The nanobody covers a mixed surface on the Activator of Hsp90 ATPase homologue 1/2-like C-terminal domain-containing protein from Flavobacterium. Hydrophobic side chains from the target's strands and a neighbouring helix form the centre, and loops rich in acidic and polar residues form the rim.

Target sequence: MITVQNTIHASIDKVWDFWTLPEHIKKWNIAIDDWFTQEVDNDLSEGGKFKYKMSKKDGSLSFDFEGIYTKVENLSLIEYRLDDNRTGKVSFEHNGNTVKITETFEPTKQDSESMQEKWCQTVIDNLKKYVENN

Starting nanobody: EVQLVESGGGLVQPGGSLTLSCAASGFTLDFRILAWYRQAPGKKRELVAGILILIIATYMDSVKGRFTISRDNAKNSVYLQMNSLRAEDTAVYYCATEDLGIKGGEPVWGQGTLVTVSS

Backbone model:
Amino acid sequence: MITVQNTIHASIDKVWDFWTLPEHIKKWNIAIDDWFTQEVDNDLSEGGKFKYKMSKKDGSLSFDFEGIYTKVENLSLIEYRLDDNRTGKVSFEHNGNTVKITETFEPTKQDSESMQEKWCQTVIDNLKKYVENN
Amino acid sequence: EVQLVESGGGLVQPGGSLTLSCAASGFTLDFRILAWYRQAPGKKRELVAGILILIIATYMDSVKGRFTISRDNAKNSVYLQMNSLRAEDTAVYYCATEDLGIKGGEPVWGQGTLVTVSS
Repeated sequence: MITVQNTIHASIDKVWDFWTLPEHIKKWNIAIDDWFTQEVDNDLSEGGKFKYKMSKKDGSLSFDFEGIYTKVENLSLIEYRLDDNRTGKVSFEHNGNTVKITETFEPTKQDSESMQEKWCQTVIDNLKKYVENN
Repeated sequence: EVQLVESGGGLVQPGGSLTLSCAASGFTLDFRILAWYRQAPGKKRELVAGILILIIATYMDSVKGRFTISRDNAKNSVYLQMNSLRAEDTAVYYCATEDLGIKGGEPVWGQGTLVTVSS
């Protein structure tokens, strides 16, 4: 299991909304300059499906990140399962006007764990910047 | 010297299978987008399959369910498993990489390997 985390200086309601709402997900979910998140479908409920379409700006490549939610506890916990059956969870721990967001997930064996950790940590860091500046 | 070298192409009958391999030398495949392209005579090069981090993959519609892209970073290689081959899959197949952490660098391309599907 790989764990990435950051502490975000904002209310839990704001952090939750920015993590879960498609219009916000499109802003933070990509970590590469030539890429953007083109579409987000997010049915945030137990058994609901998610799909993020990540596309190169020149239109030459597009990838779909998809799965289902296995548990959703409002303002607290999201658990998910990817199409290859790997699982993950996102926990939100708040204290006053700060939120510690922690994502723990099963790595693929096809890529180095350090690369997977770095990618996912960058995405969480982008979320922090986006939440704190908006 | 930075290289990608494709292998595994050949002549195969319709319905057959091939595995294409692409070995990288002079650099590692870590933190890169990996893709297979193909080009038939007189046609434009087209994306066949690509793979991003976390085994997130994309395929052109005509190959979905028949082709599988994979990577093995320990062998510094990317693969394309091609099943249920059809005549229209005949093309030169190229592998390519792009660096994810960047900087808009140009893709690295291989020289290509020919796949011919005919009876």

All structures and outcomes here are computed, with nothing measured in the lab. Numbering runs sequentially along each chain rather than following an antibody scheme. Each mutant is built on, and compared with, the best design so far, called the reference.

## I55→A

Binder I55, in CDR2, rests against target T108 and Q110. Cutting it to alanine is predicted to stabilize the complex greatly, and this mutant becomes the reference. A55 keeps only the T108 contact, while binder R71 gains a backbone hydrogen bond with target Q110, and binder D30 and F31 reach the target helix. The isoleucine probably crowds the target loop, and trimming it lets the nanobody settle.

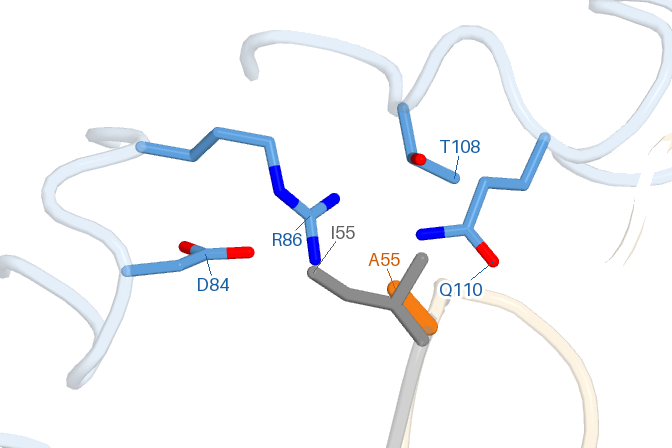
I55→A near target R86, T108 and Q110, with the old side chain gray, the new one orange and target residues blue. Here and below, any dashes link polar atoms that lie close in one sampled model; the text counts only contacts that most of the models share.

## I51→K and I53→T

In CDR2, I51 grazes target F63 and Q110, and I53 lies against target D111, M115 and W119. Predicted binding is essentially unchanged, so the reference stays. K51 hydrogen-bonds to Q110 and forms a salt bridge with D111, while T53 retains M115 and W119. The polar gains may offset reduced hydrophobic packing, but the two effects cannot be separated.

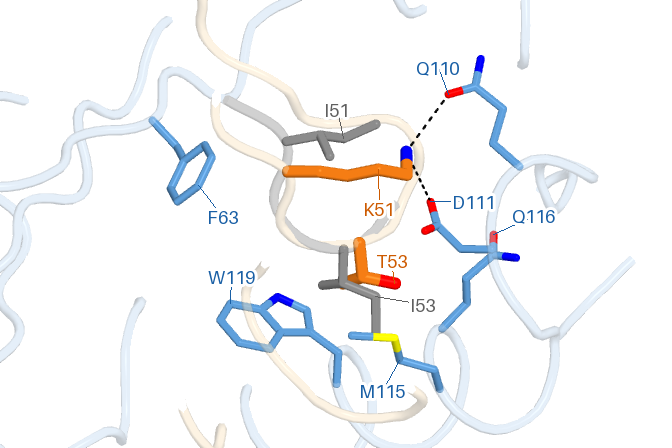
I51→K and I53→T among target Q110, D111, M115 and W119.

## I56→Y

Binder I56 sits on the target's strand residues M54, F63 and F65. The tyrosine mutant is expected to be a weaker binder. Y56 meets the same partners, but binder F31 and L100 lose target W119, and binder I33 loses F63. The larger ring seems to fit at the expense of packing elsewhere.

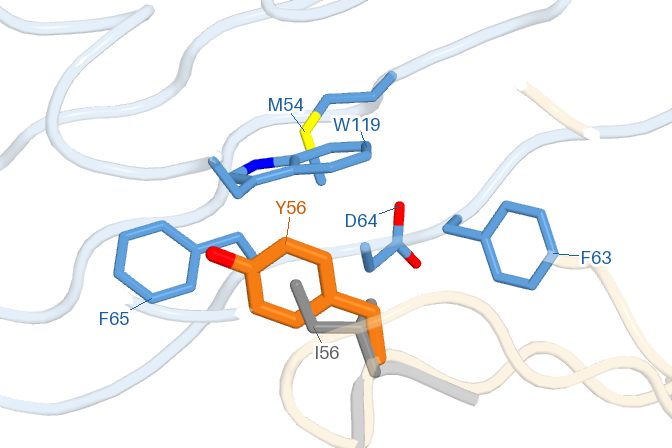
I56→Y beside target M54, F63 and F65.

## L54→R

Binder L54 makes backbone hydrogen bonds with target R86 and D111 and touches target Q116 and C120. Arginine leaves predicted stability about level and is not kept. R54 preserves these contacts and adds target F105, but brings its charge near R86. The extra packing and the repulsion may roughly cancel.

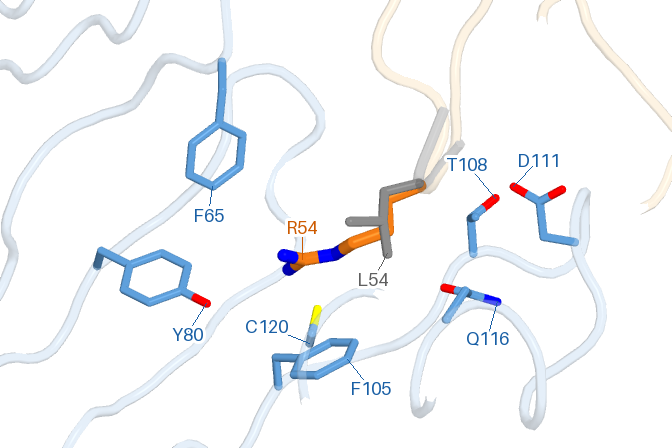
L54→R with target F105, D111, Q116 and C120.

## I51→K and L54→R

This pair replaces binder I51, at the edge of target F63 and Q110, and binder L54, against target Q116 and C120. It is predicted to destabilize the complex severely. K51 pairs with target D111, while R54 reaches target Y80 and E103, still close to target R86. Binder A55 loses target T108, and binder I56 loses target M54 and F63. Each mutation is tolerated in an earlier mutant, so accommodating both charges probably displaces CDR2.

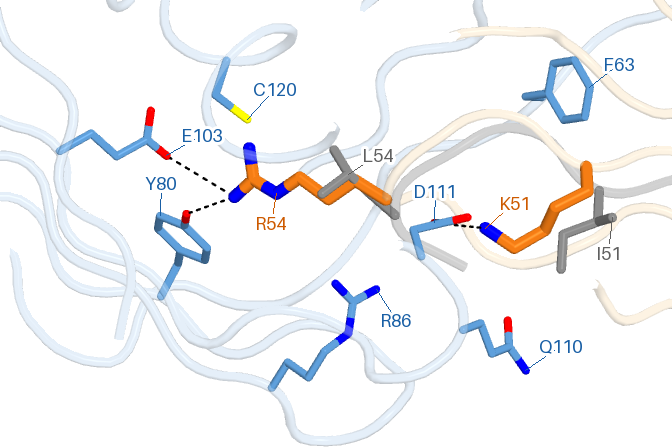
I51→K and L54→R with target Y80, R86, E103 and D111.

## K103→T

Binder K103, in CDR3, has no persistent partner on the target. With threonine, predicted binding hardly moves, and the reference stands. T103 also finds no lasting contact, which likely explains the indifference.

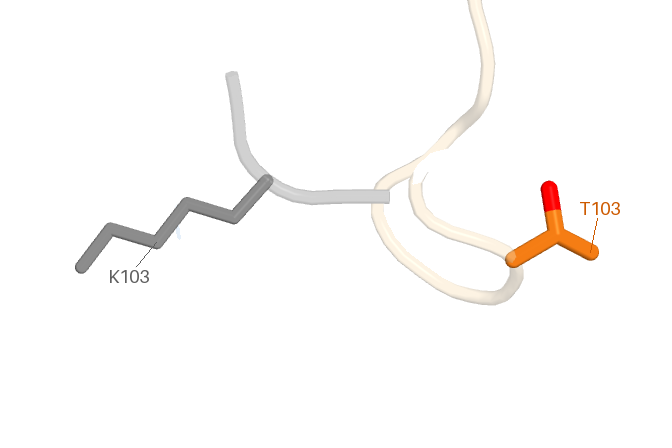
K103→T, with the old binder overlaid on the new pose and no target residue near enough to draw.

## K103→Y

The same unengaged lysine now becomes an aromatic residue. This mutant is expected to bind about as well as the reference and is set aside. Even the larger ring makes no steady contact.

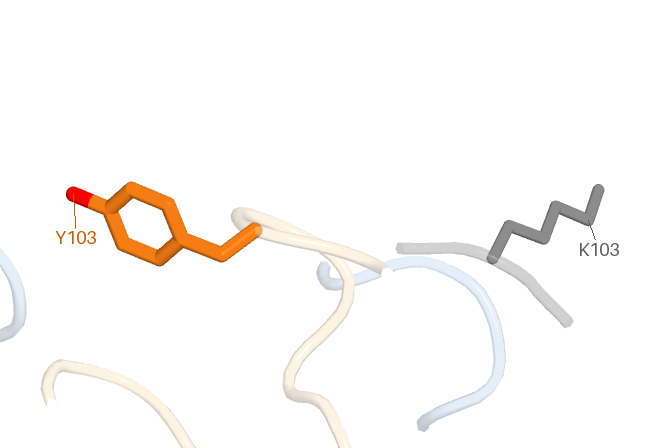
K103→Y, with the old binder overlaid on the new pose and no target residue in range.

## L54→K

Lysine replaces the binder leucine that lies against target Q116 and C120. The mutant is predicted to bind more weakly. K54 keeps those contacts and the backbone hydrogen bonds and adds target F105, while binder F31 loses target W119. Lysine's compact charge may be harder to bury than arginine's delocalized one, though the contacts hardly distinguish them.

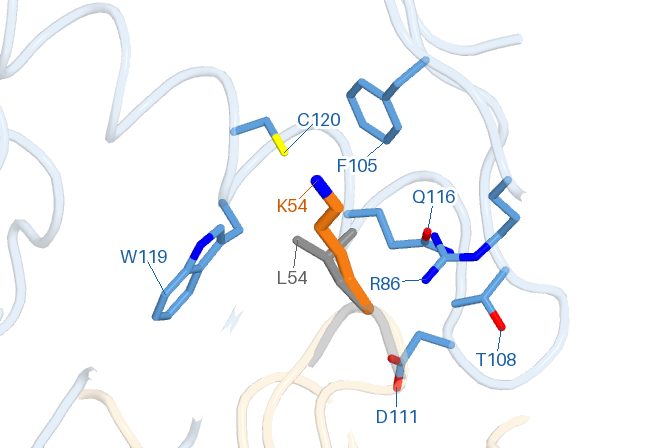
L54→K amid target R86, F105, D111, Q116 and C120.

## I33→V and G105→A

Binder I33, in CDR1, touches target W35, L61 and F63, whereas G105, in CDR3, has no regular partner. Together the mutations are predicted to stabilize the complex, and both enter the reference. V33 keeps L61 and F63, W35 passes to binder L100, and A105 stays unengaged. Binder F31 gains target I32, although the F31 contact with target K118 and the L100 contact with target W119 lapse. Valine may ease the packing, or alanine may stiffen CDR3; neither is tested alone.

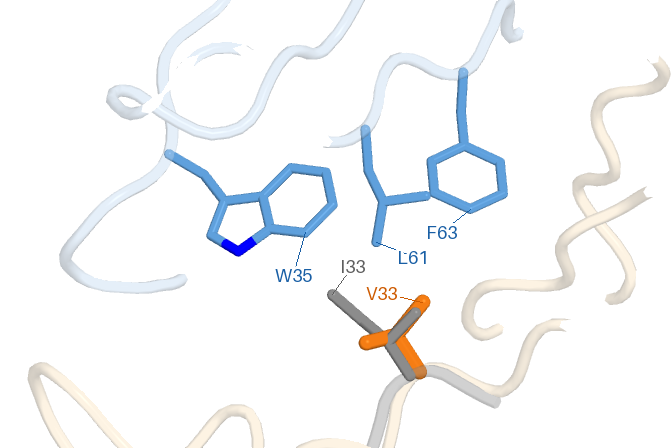
I33→V against target W35, L61 and F63.

## G101→L

Binder G101 is another CDR3 residue without a lasting target contact. Leucine is expected to give a stronger binder, and it is carried forward. L101 only brushes target I32, but binder F31 regains target K118 and binder L100 regains target W119, as a few other contacts fade. The benefit may be indirect, through restraining a flexible loop.

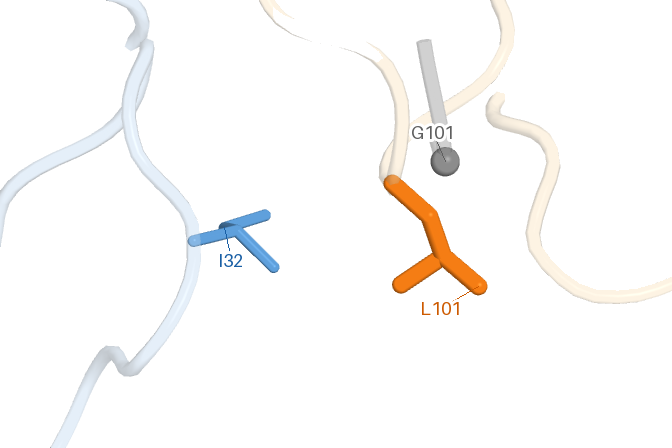
G101→L next to target I32.

## F31→V and G50→A

Binder F31 spans M115, K118 and W119 on the target helix, and binder G50 just reaches target F63. Predicted binding is much weaker for this mutant. V31 holds only M115, and A50 presses on F63 while binder V33 loses both F63 and target L61. Removing the ring, wedging in a methyl group, or both could be responsible.

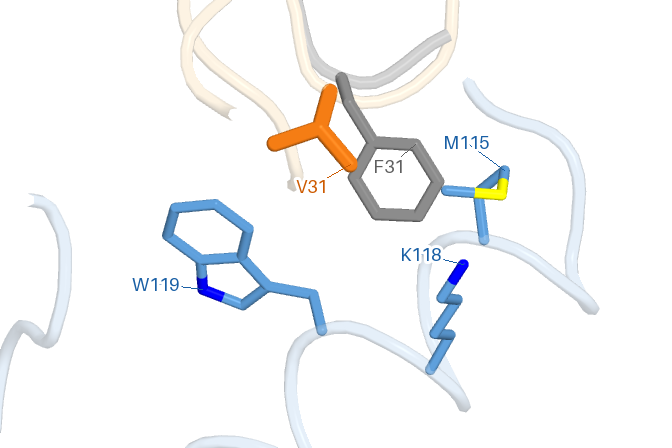
F31→V facing target M115, K118 and W119.

## T58→G and K103→D

Binder T58 hydrogen-bonds to the backbone of target S62 and touches target F63; in the current reference, binder K103 leans on target D33. The pair is predicted to destabilize the complex strongly. G58 loses the hydrogen bond, D103 sits near target D33 and D34, and binder I56 leaves F63. A lost anchor and repulsion between acids are both plausible causes.

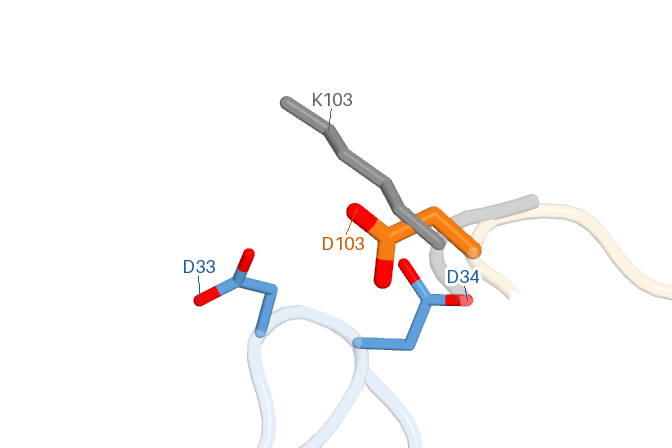
K103→D near target D33 and D34.

## L52→K and A55→Y

Binder L52 contacts target F63, and binder A55 contacts target T108. This mutant is expected to be a far weaker binder. Its placement on the target is too uncertain for contacts to be read. A charge on the hydrophobic patch and bulk at position 55 could each interfere.

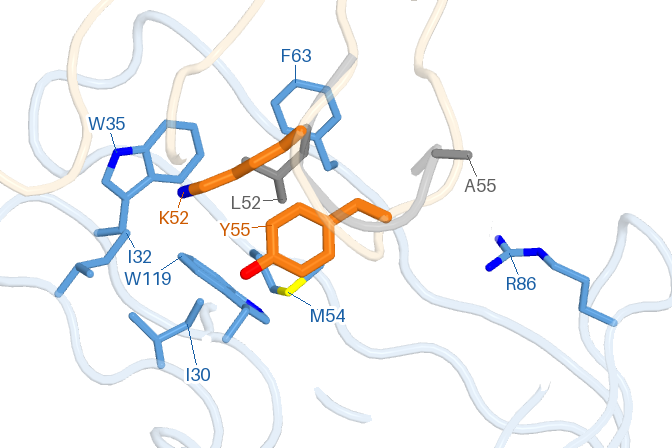
L52→K and A55→Y, overlaid on the earlier design's pose, with target W35, F63, R86 and W119.

## I51→E and A55→S

Binder I51 skims target F63 and Q110, while binder A55 abuts target T108. The double mutant is predicted to bind more weakly. S55 hydrogen-bonds to T108, but E51 approaches target D111, and binder T58 loses its bond to target S62. Repulsion from D111 is a reasonable suspect, although serine may contribute.

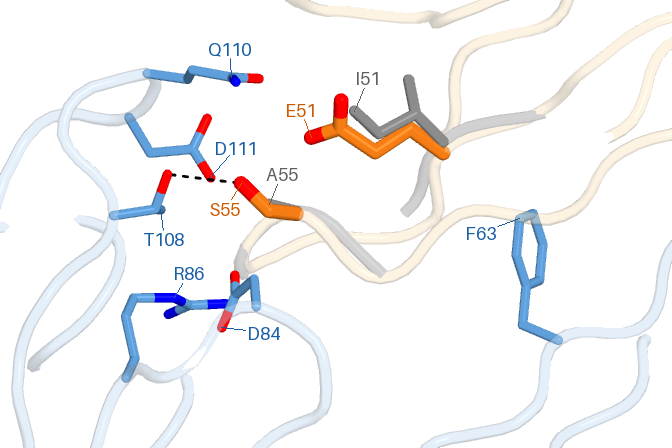
I51→E and A55→S beside target T108, Q110 and D111.

## V33→L and I53→R

Binder V33 lies on target L61 and F63, and binder I53 on target M115 and W119. A large destabilization is predicted. L33 keeps its partners, but R53 gives up M115, and its neighbours L54 and A55 lose target C120 and T108, respectively. The long, charged arginine may lift CDR2, though the leucine's share is unknown.

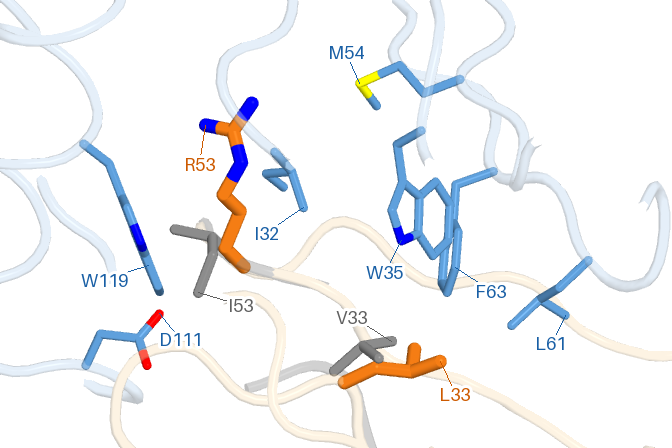
V33→L and I53→R with target W35, L61, F63 and W119.

## A55→Y

Here the binder alanine beside target T108 is the only residue changed. Tyrosine is predicted to weaken binding sharply. Y55 now meets target M54, F63, D64, F65 and W119 and hydrogen-bonds to target N29, while binder L54 loses its backbone bond with target D111. Such different partners suggest that the ring cannot fit by T108 and forces the nanobody to shift.

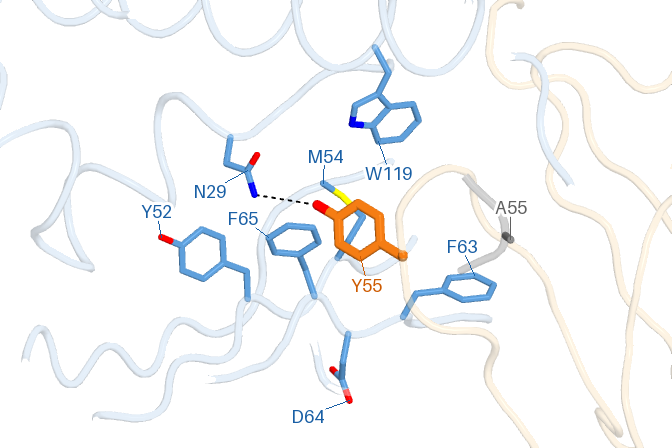
A55→Y, with the old binder overlaid on the new pose, among target N29, M54, F63, F65 and W119.

## D99→P

Binder D99, in CDR3, makes no consistent target contact. The proline mutant is expected to be a weaker binder. P99 is also unengaged, yet binder F31, V33 and K103 lose target W119, L61 and D33, respectively. Local contacts do not explain this; proline may distort the loop.

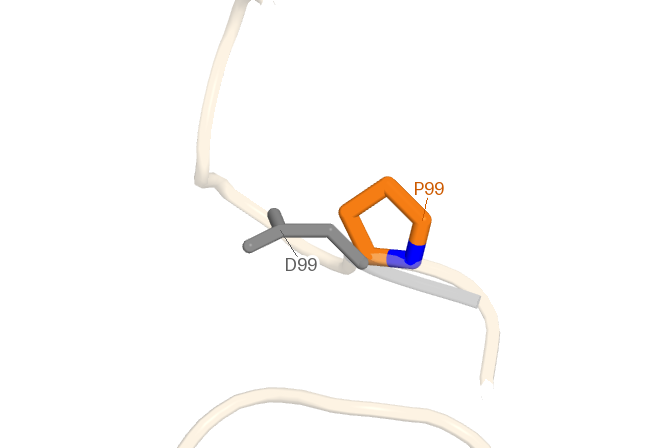
D99→P, with no target residue close enough to draw.

## The resulting interface

The best design carries I55→A, I33→V, G105→A and G101→L, and is predicted to bind much more tightly than the starting nanobody.

Final sequence: EVQLVESGGGLVQPGGSLTLSCAASGFTLDFRVLAWYRQAPGKKRELVAGILILAIATYMDSVKGRFTISRDNAKNSVYLQMNSLRAEDTAVYYCATEDLLIKGAEPVWGQGTLVTVSS

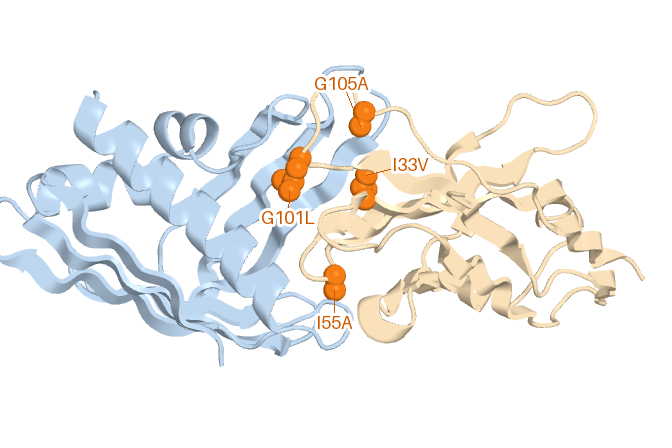
The final complex, with the target pale blue, the binder pale orange and side chains that differ from the start as orange spheres.

The predictions favor closely fitted hydrophobic side chains at the centre: binder F31 and I53 on the helix at target M115 and W119, binder V33, L47, L52 and I56 on the strands around target L61 and F63, and binder L100 against target I32, W35 and W119. Around these, they favor keeping the polar anchors, namely binder L54's backbone bonds with target R86 and D111 and binder T58's bond to target S62. Salt bridges from binder R71 to target D111 and from binder E98 to target K56 complete the rim, though neither position is varied.

The clearest computed preference in the binder is for a small residue at 55, where alanine far outdoes isoleucine and tyrosine. Leucine is favored over glycine at 101, and V33 with A105 is favored as a pair. The predictions argue against tyrosine at 56, lysine at 54, proline at 99 and simultaneous positive charges at 51 and 54. With less certainty, because the evidence comes from double mutants, they also disfavor shrinking 31 or 58, placing charges at 52 or 53, and setting acids at 51 or 103 opposite the target's acidic loops.